Q: The target is a lipocalin-like domain-containing protein from Bacteroidota: MNIKTLLLIGLLVTAFACHTDDDMLSDLEGTYVGIFEREGITSQVELDFDNGTYIGESDTDRFPAICHGTYNIANNSLHFENLCYWTADFDWTLILYNNWTFTLEDNVLILTNSIGDTYTLTKQ

The starting antibody Fv, numbered sequentially along each of its heavy (HC) and light (LC) chains, is: VH: QVQLQQSGPRLVRPSQTLSLTCAISGDSVSSSNSRWSWIRQSPSRGLEWLGRTNYLQGWRNYYAVSVKSRITVNPDTSRNQFTLQLNSVTPEDTALYYCARINRENRPSRYFDYWGQGTLVTVSS VL: QSALTQPASVSGSPGQSITISCTGTSSEVSYLGFLSWYQQHPDKAPKVLLYDVSKRASGVSSRFSGSKSGNTASLTISGLQAEDQADYHCSSWVYSSSYVFGGGTKLTVL

A model of the two together, with the target as the first chain:
């Protein structure tokens, strides 16, 4: 692979990554429905994104634990700040907080965290 | 203009099933912007949310923990209505029952903007 | 013992301002950003006045206003009128797809 080919591949990758955070935030806004999954166990989820705030619910108590908070985008990750109070008597890794990698293609939002939990949601 | 019209029996015997209907006009039971709830009111417990149904990629149902083992809320798209069934009732289920709409047009807001007229159900021998 | 606590009753004279409080008594309702207020006249269904703490529902007079501080939300009725005599309920969405109502406050207009 020569230097010109490496530069073209590098430019192509950066072009795909050159969406502004504001454009991606605007594309994200709306109501999403679908599934949370941890190790093959699923629950049904509704999740709303509105102007930097999120609110969501699950058909299974605290699996996942969503409630509400704020979100922003950095480095192709969604960063969530969960603003609800959580007691210490359950697994806090189920809380929607901190950094999640995401893709949004054809109205399908996929969120993945570092331990392999996923949200697979369709924008309504 | 949305209107909710309730119907159903007003006297139910203990251990039987309480069944109420809420007919909707001015909206669709399957609208993605609406969630359909049952709420009851008694002197001892005040207003108490019981559960809901709504359509978002299929029907979704959510029920209060206190009644989850006994409650079913069913939509009926052909009649544009939804029903409450509460099994194994006791005198403690005596209450004024309301159906109500949860408005989702002003996301993320979650409040009850239209209410039925109320049905007083007495559970007694 | 609701997770939302309201005074049992309040009273005021026509033209006065009154305030009804709604206090979260558990961690699930300490935020209160999704709090709504309902007015209920005798033998009538509740009617929404405010949502999201301070936003007025369609057709609701600007005499009704809402605020929150810490774990307490407040409904203020200014220019009290005889027609304001009713029960007032606060309600909040909570996680686990549930709703909680306060015990209600009876407002008497003297």
């Amino acid at each position: 692979m020569n230097i010109k080919t490496l530069l073209l591949i590098g430019l192509l990758v950066t072009a795909f990554a050159c969406h502004t955070d504001d454009d991606m935030l605007s594309d994200l806004e709306g109501t999403y429905v679908g599934i949370f999954e941890r190790e093959g166990i699923t629950s049904q989820v509704e999740l709303d994104f509105d102007n930097g705030t999120y609110i969501g619910e699950s058909d299974t108590d605290r699996f996942p634990a969503i409630c509400h908070g704020t979100y922003n985008i950095a480095n192709n990750s969604l960063h969530f700040e969960n603003l609800c109070y959580w007691t210490a008597d359950f697994d806090w890794t189920l809380i929607l907080y901190n950094n999640w990698t995401f893709t949004l293609e054809d109205n399908v939002l996929i969120l993945t965290n570092s331990i392999g939990d996923t949200y697979t949601l369709t924008k309504q | 203009q949305v209107q909710l019209q309730q119907s159903g029996p007003r006297l139910v015997r203990p251990s039987q099933t309480l069944s109420l209907t809420c007919a909707i006009s001015g909206d669709s039971v399957s609208s993605s912007n609406s969630r359909w709830s049952w709420i009851r009111q008694s002197p001892s417990r005040g207003l108490e949310w019981l559960g809901r149904t709504n359509y978002l990629q299929g029907w979704r149902n959510y029920y209060a923990v206190s009644v989850k083992s006994r409650i079913t809320v069913n939509p009926d798209t052909s009649r544009n209505q939804f029903t409450l069934q509460l099994n194994s009732v006791t005198p403690e289920d005596t209450a004024l029952y309301y159906c109500a709409r949860i408005n989702r047009e002003n996301r993320p807001s979650r409040y009850f903007d239209y209410w039925g007229q109320g049905t007083l159900v007495t559970v007694s021998s | 013992q609701s997770a939302l606590t309201q005074p049992a009753s309040v009273s005021g004279s026509p033209g006065q301002s009154i305030t009804i409080s709604c206090t979260g008594t558990s961690s699930e309702v300490s935020y209160l950003g999704f709090l709504s207020w309902y007015q209920q006249h005798p033998d009538k269904a509740p009617k929404v006045l405010l949502y999201d703490v301070s936003k007025r529902a369609s057709g609701v007079s600007s005499r009704f206003s809402g605020s929150k501080s810490g774990n307490t939300a407040s409904l203020t009725i200014s220019g009290l009128q005889a027609e304001d005599q009713a029960d007032y309920h606060c309600s909040s969405w909570v996680y686990s797809s549930s709703y909680v109502f306060g015990g209600g406050t009876k407002l008497t207009v003297l």

A: Every structure and effect described here comes from a model's prediction of the interface, not from measurement.

Q: The first trial swaps HC glutamine 57 to serine and HC arginine 60 to leucine. Both original residues touch target Val33, and the arginine also touches Glu46. What happens?

A: The pair ranks higher and becomes the baseline. HC Ser57 hydrogen-bonds to target Gln124, while HC Leu60 keeps the arginine's contacts. The added bonding may explain the gain, though neither swap is tested alone.

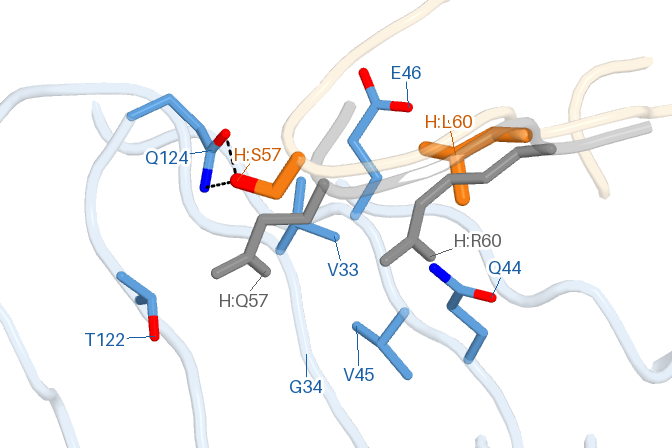
HC glutamine 57 to serine and arginine 60 to leucine near target Val33, Glu46 and Gln124, with old side chains gray, new ones orange and target residues blue. Throughout, dashed lines are the polar contacts of just the one model drawn; the text follows the consensus of the predictions, so the two can differ.

Q: What about HC serine 57 to leucine, at that Gln124 contact, with LC serine 27 to alanine, beside target Tyr85?

A: Together they are expected to hurt. LC Ala27 still touches Tyr85, but HC Leu57 leaves Gln124 for target Val33, Gly34, Ile35 and Gln44. Those contacts may not compensate for the serine's hydrogen bonds.

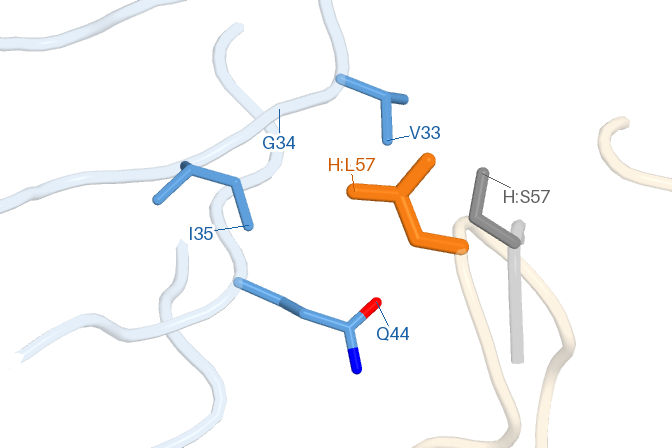
HC serine 57 to leucine near target Val33 and Gln44, with the old binder overlaid on the new pose.

Q: LC Tyr31 rests against target His68, and LC Tyr95 meets target Arg62 and Cys67. How do tyrosine 31 to leucine and tyrosine 95 to glutamate fare?

A: They come out behind in the prediction. LC Leu31 only grazes His68. LC Glu95 forms a salt bridge with Arg62 but approaches target Asp61, so repulsion and lost aromatic packing may both contribute.

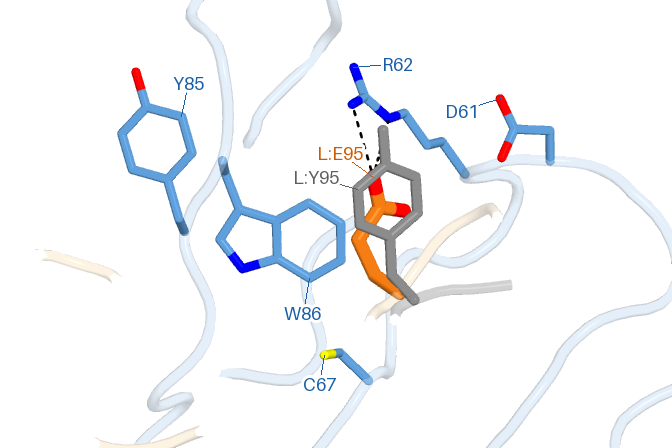
LC tyrosine 95 to glutamate near target Asp61, Arg62 and Trp86.

Q: HC Leu60 touches target Val33 and Glu46, and LC Ser96 hydrogen-bonds to target Asp61. What follows from leucine 60 to phenylalanine with serine 96 to glycine?

A: The design ranks far lower. The model cannot place the binder reliably, so contacts offer no explanation, and neither swap can be singled out.

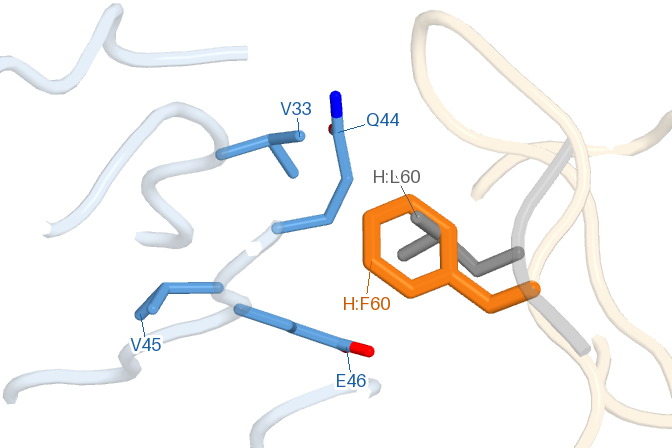
HC leucine 60 to phenylalanine with target Val33, Gln44 and Glu46.

Q: HC Gly58 has no consistent target contact. What does glycine 58 to glutamine do?

A: It is expected to help and joins the baseline. HC Gln58 reaches target Val33, probably covering more of that hydrophobic side chain than glycine can.

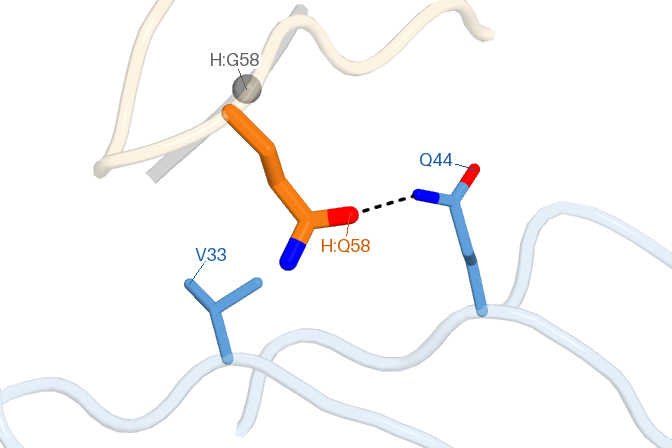
HC glycine 58 to glutamine near target Val33 and Gln44.

Q: HC Arg35 forms salt bridges with target Glu46 and Glu57, while HC Pro108 touches target Ile55. What about arginine 35 to glutamate with proline 108 to leucine?

A: The pair comes out ahead in the prediction, and both swaps carry forward. HC Leu108 spreads across target Asp50, Thr53 and Ile55. HC Glu35 sits near both target glutamates, normally a liability, but HC Arg104 now pairs with Glu46. That pairing and the broader packing may outweigh the repulsion.

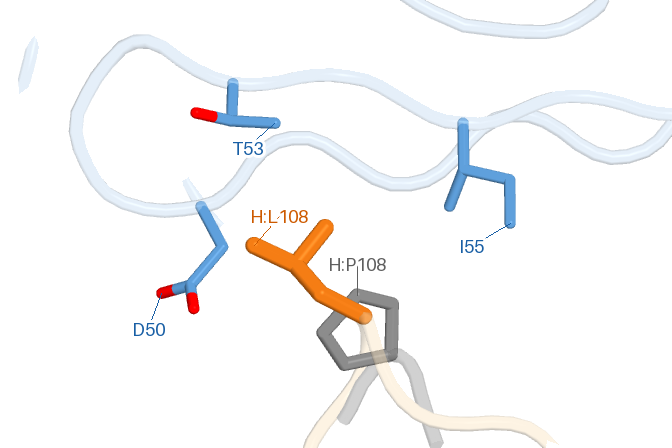
HC proline 108 to leucine near target Asp50, Thr53 and Ile55.

Q: HC Arg52 pairs with target Glu46 and Glu57. How does arginine 52 to asparagine compare?

A: It is predicted to bind much more weakly. HC Asn52 makes no lasting target contact, and HC Leu60 and Tyr62 lose hold of Glu46. A short, neutral side chain probably leaves these acids poorly compensated.

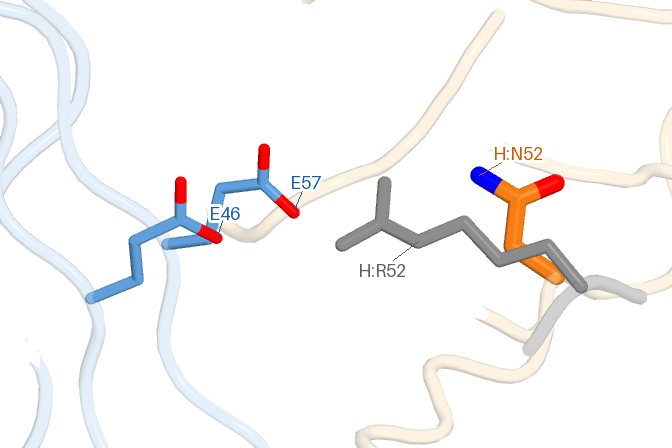
HC arginine 52 to asparagine with target Glu46 and Glu57.

Q: And LC serine 30 to threonine, where the serine lies against target Tyr85?

A: It ranks about the same, so the baseline stands. LC Thr30 keeps that contact, and its extra methyl group seems to add little.

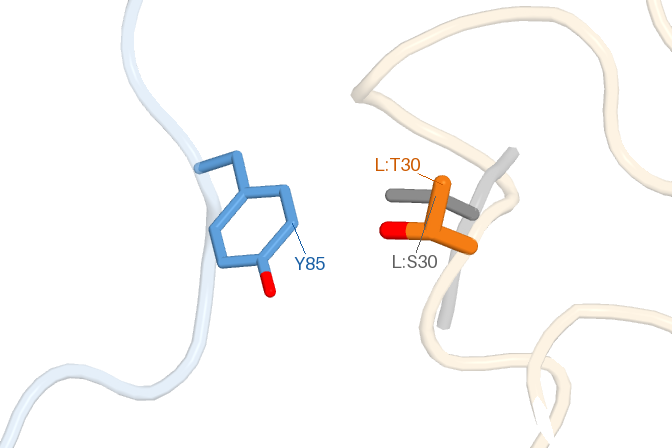
LC serine 30 to threonine beside target Tyr85.

Q: HC Asn54 only brushes target Glu46. What comes of asparagine 54 to arginine?

A: This variant is predicted to bind more tightly and becomes the baseline. HC Arg54 takes over a salt bridge to Glu46 from HC Arg52, and HC Glu35 no longer crowds that acid. Arginine's reach and positive charge probably suit this spot.

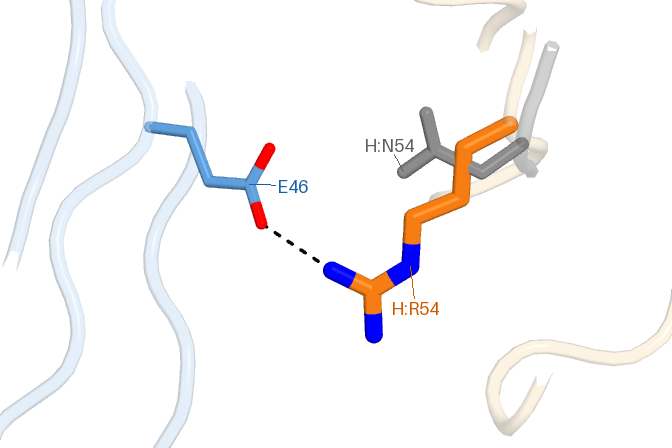
HC asparagine 54 to arginine beside target Glu46.

Q: HC Leu60 now touches target Val33 and Gln44, while HC Ser109 has no regular target partner. What about leucine 60 to phenylalanine with serine 109 to threonine?

A: The prediction is essentially unchanged, and neither is kept. HC Phe60 adds contact with target Val45 and Glu46, HC Thr109 stays unengaged, and some LC contacts disappear. Phenylalanine appears tolerable here, so its earlier result may reflect the accompanying glycine or the different baseline.

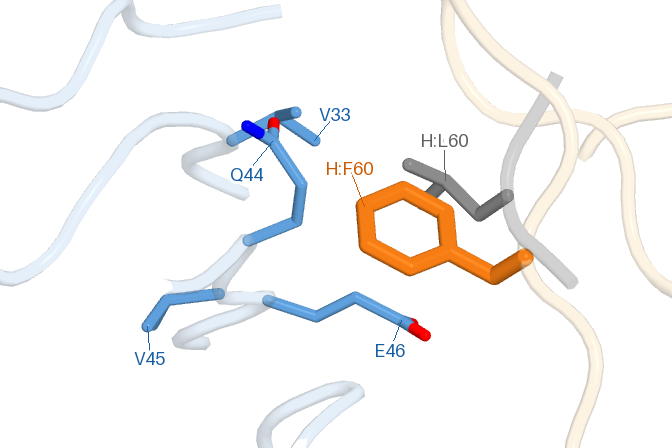
HC leucine 60 to phenylalanine near target Val33, Gln44, Val45 and Glu46.

Q: LC Tyr31 touches target His68, and LC Ser97 hydrogen-bonds to target Glu57 and the Ser58 backbone. How does tyrosine 31 to leucine fare with serine 97 to threonine?

A: The combination is computed to be unfavorable. LC Leu31 shifts to target Tyr85, and LC Thr97 touches Glu57 without the serine's hydrogen bonds. Either change could be responsible.

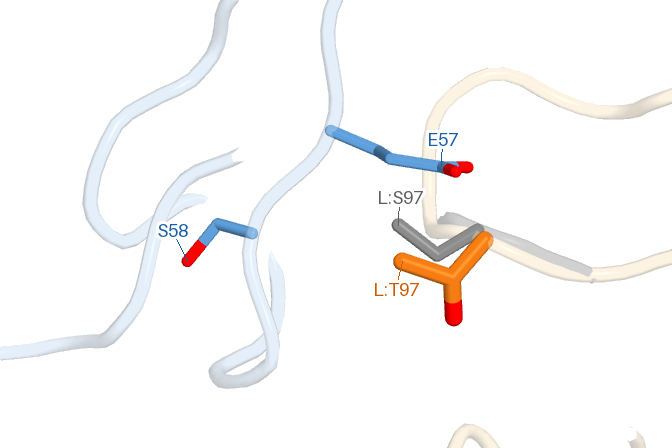
LC serine 97 to threonine near target Glu57 and Ser58.

Q: Suppose LC serine 97 to asparagine alters that same bonding site, alongside HC leucine 108 to asparagine, where the leucine covers target Asp50, Thr53 and Ile55?

A: That trial ranks lower. LC Asn97 keeps only the backbone bond to target Ser58, and HC Asn108 hardly reaches the leucine's patch. HC Arg110 also loses its salt bridge to target Asp48. Poorer packing and lost polar contacts plausibly share the cost.

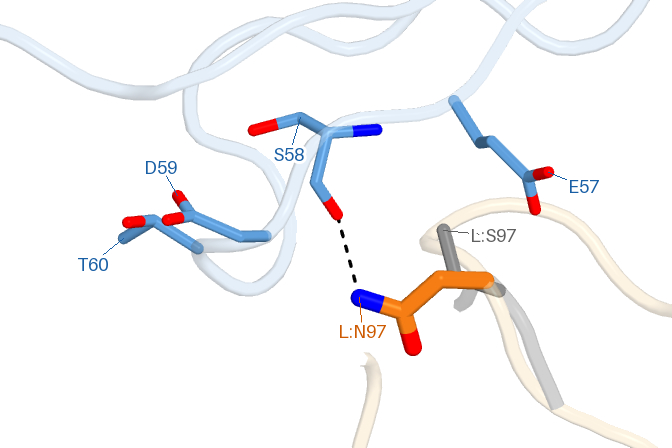
LC serine 97 to asparagine near target Glu57, Ser58 and Asp59.

Q: LC Ser30 and Tyr31 touch target Tyr85 and His68, respectively. What about serine 30 to isoleucine with tyrosine 31 to glutamine?

A: These swaps are expected to hurt. LC Ile30 finds no stable contact, and LC Gln31 merely skims target Leu83, Cys84 and Tyr85. Losing the ring against His68 may matter, although LC Tyr31 is never replaced alone.

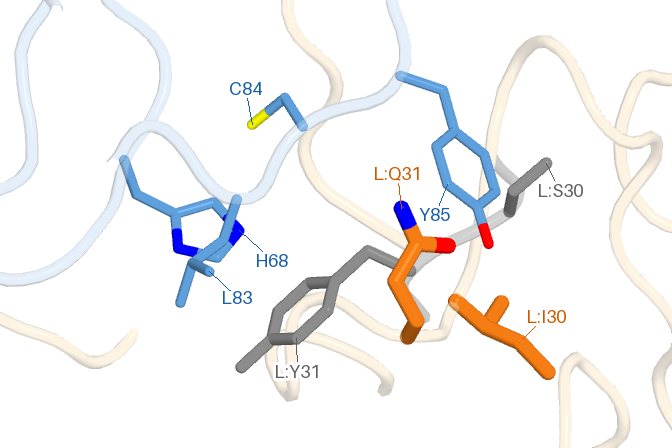
LC serine 30 to isoleucine and tyrosine 31 to glutamine near target His68 and Tyr85.

Q: LC Trp93 lies over target Ile55, Gly56, Glu57 and Cys67, hydrogen-bonding to Glu57. What if tryptophan 93 to tyrosine accompanies HC leucine 108 to tryptophan, on the target's Asp50, Thr53 and Ile55 patch?

A: The design comes out behind in the prediction. LC Tyr93 retains only Glu57, while HC Trp108 leaves Asp50 and extends to target Tyr54 and His68. HC Arg104 and Arg110 lose their salt bridges to target Asp48, suggesting that the resized side chains disturb neighboring contacts.

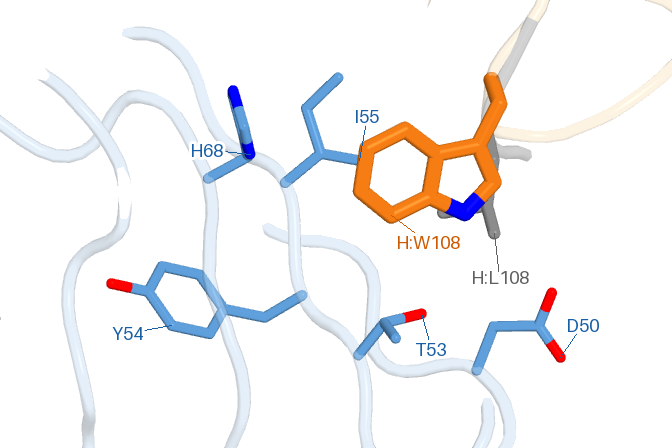
HC leucine 108 to tryptophan near target Thr53, Tyr54, Ile55 and His68.

Q: HC Leu60 meets target Val33 and Gln44. HC Arg107 touches target Gly30 and Asp48 and pairs with Asp50. What do leucine 60 to valine and arginine 107 to serine do?

A: They are computed to be strongly unfavorable. HC Val60 loses steady contact, HC Ser107 keeps only Asp48, and HC Gln58 comes off Val33. The shorter side chains probably sacrifice both packing and charge pairing.

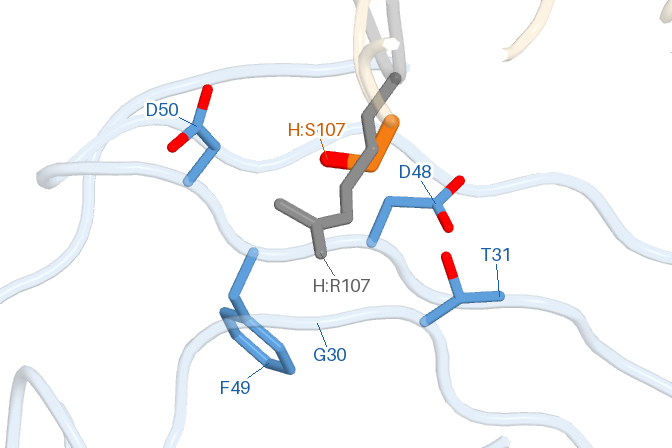
HC arginine 107 to serine near target Gly30, Asp48 and Asp50.

Q: Which design ranks highest overall?

A: The baseline carrying HC Glu35, Arg54, Ser57, Gln58, Leu60 and Leu108, with LC unchanged, ranks far higher than the start: VH: QVQLQQSGPRLVRPSQTLSLTCAISGDSVSSSNSEWSWIRQSPSRGLEWLGRTRYLSQWLNYYAVSVKSRITVNPDTSRNQFTLQLNSVTPEDTALYYCARINRENRLSRYFDYWGQGTLVTVSS VL: QSALTQPASVSGSPGQSITISCTGTSSEVSYLGFLSWYQQHPDKAPKVLLYDVSKRASGVSSRFSGSKSGNTASLTISGLQAEDQADYHCSSWVYSSSYVFGGGTKLTVL

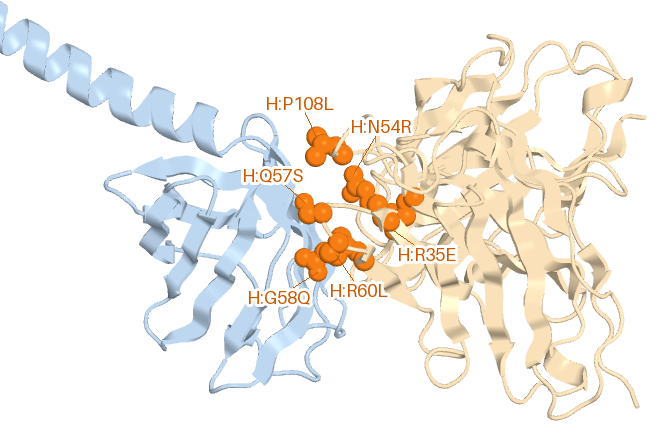
The final complex, with the target pale blue, the binder pale orange and side chains that differ from the start as orange spheres.

Q: What does this target want from a binder?

A: The predictions favor long, positive side chains facing its acidic strands: HC Arg52 at target Glu57, HC Arg54 and Arg104 at Glu46, HC Arg104 and Arg110 at Asp48, and HC Arg107 at Asp50. HC Arg35 can be spared, at least alongside HC Leu108.

They also favor HC Leu56, Gln58 and Leu60 around target Val33, a small hydrogen-bonding residue at HC 57 for target Gln124, and leucine at HC 108 over target Ile55. On LC, they favor aromatics, with Tyr31 and Phe34 against target His68 and Trp93 and Tyr95 around target Cys67, plus Ser97 bonding to target Glu57 and Ser58.

The clearest thing to avoid is losing the charge and reach of HC Arg52. With less certainty, because the swaps come in pairs, the predictions also disfavor shortening HC Leu60 and Arg107, shrinking the LC aromatics, replacing LC Ser96 or Ser97, and placing an acid beside target Asp61.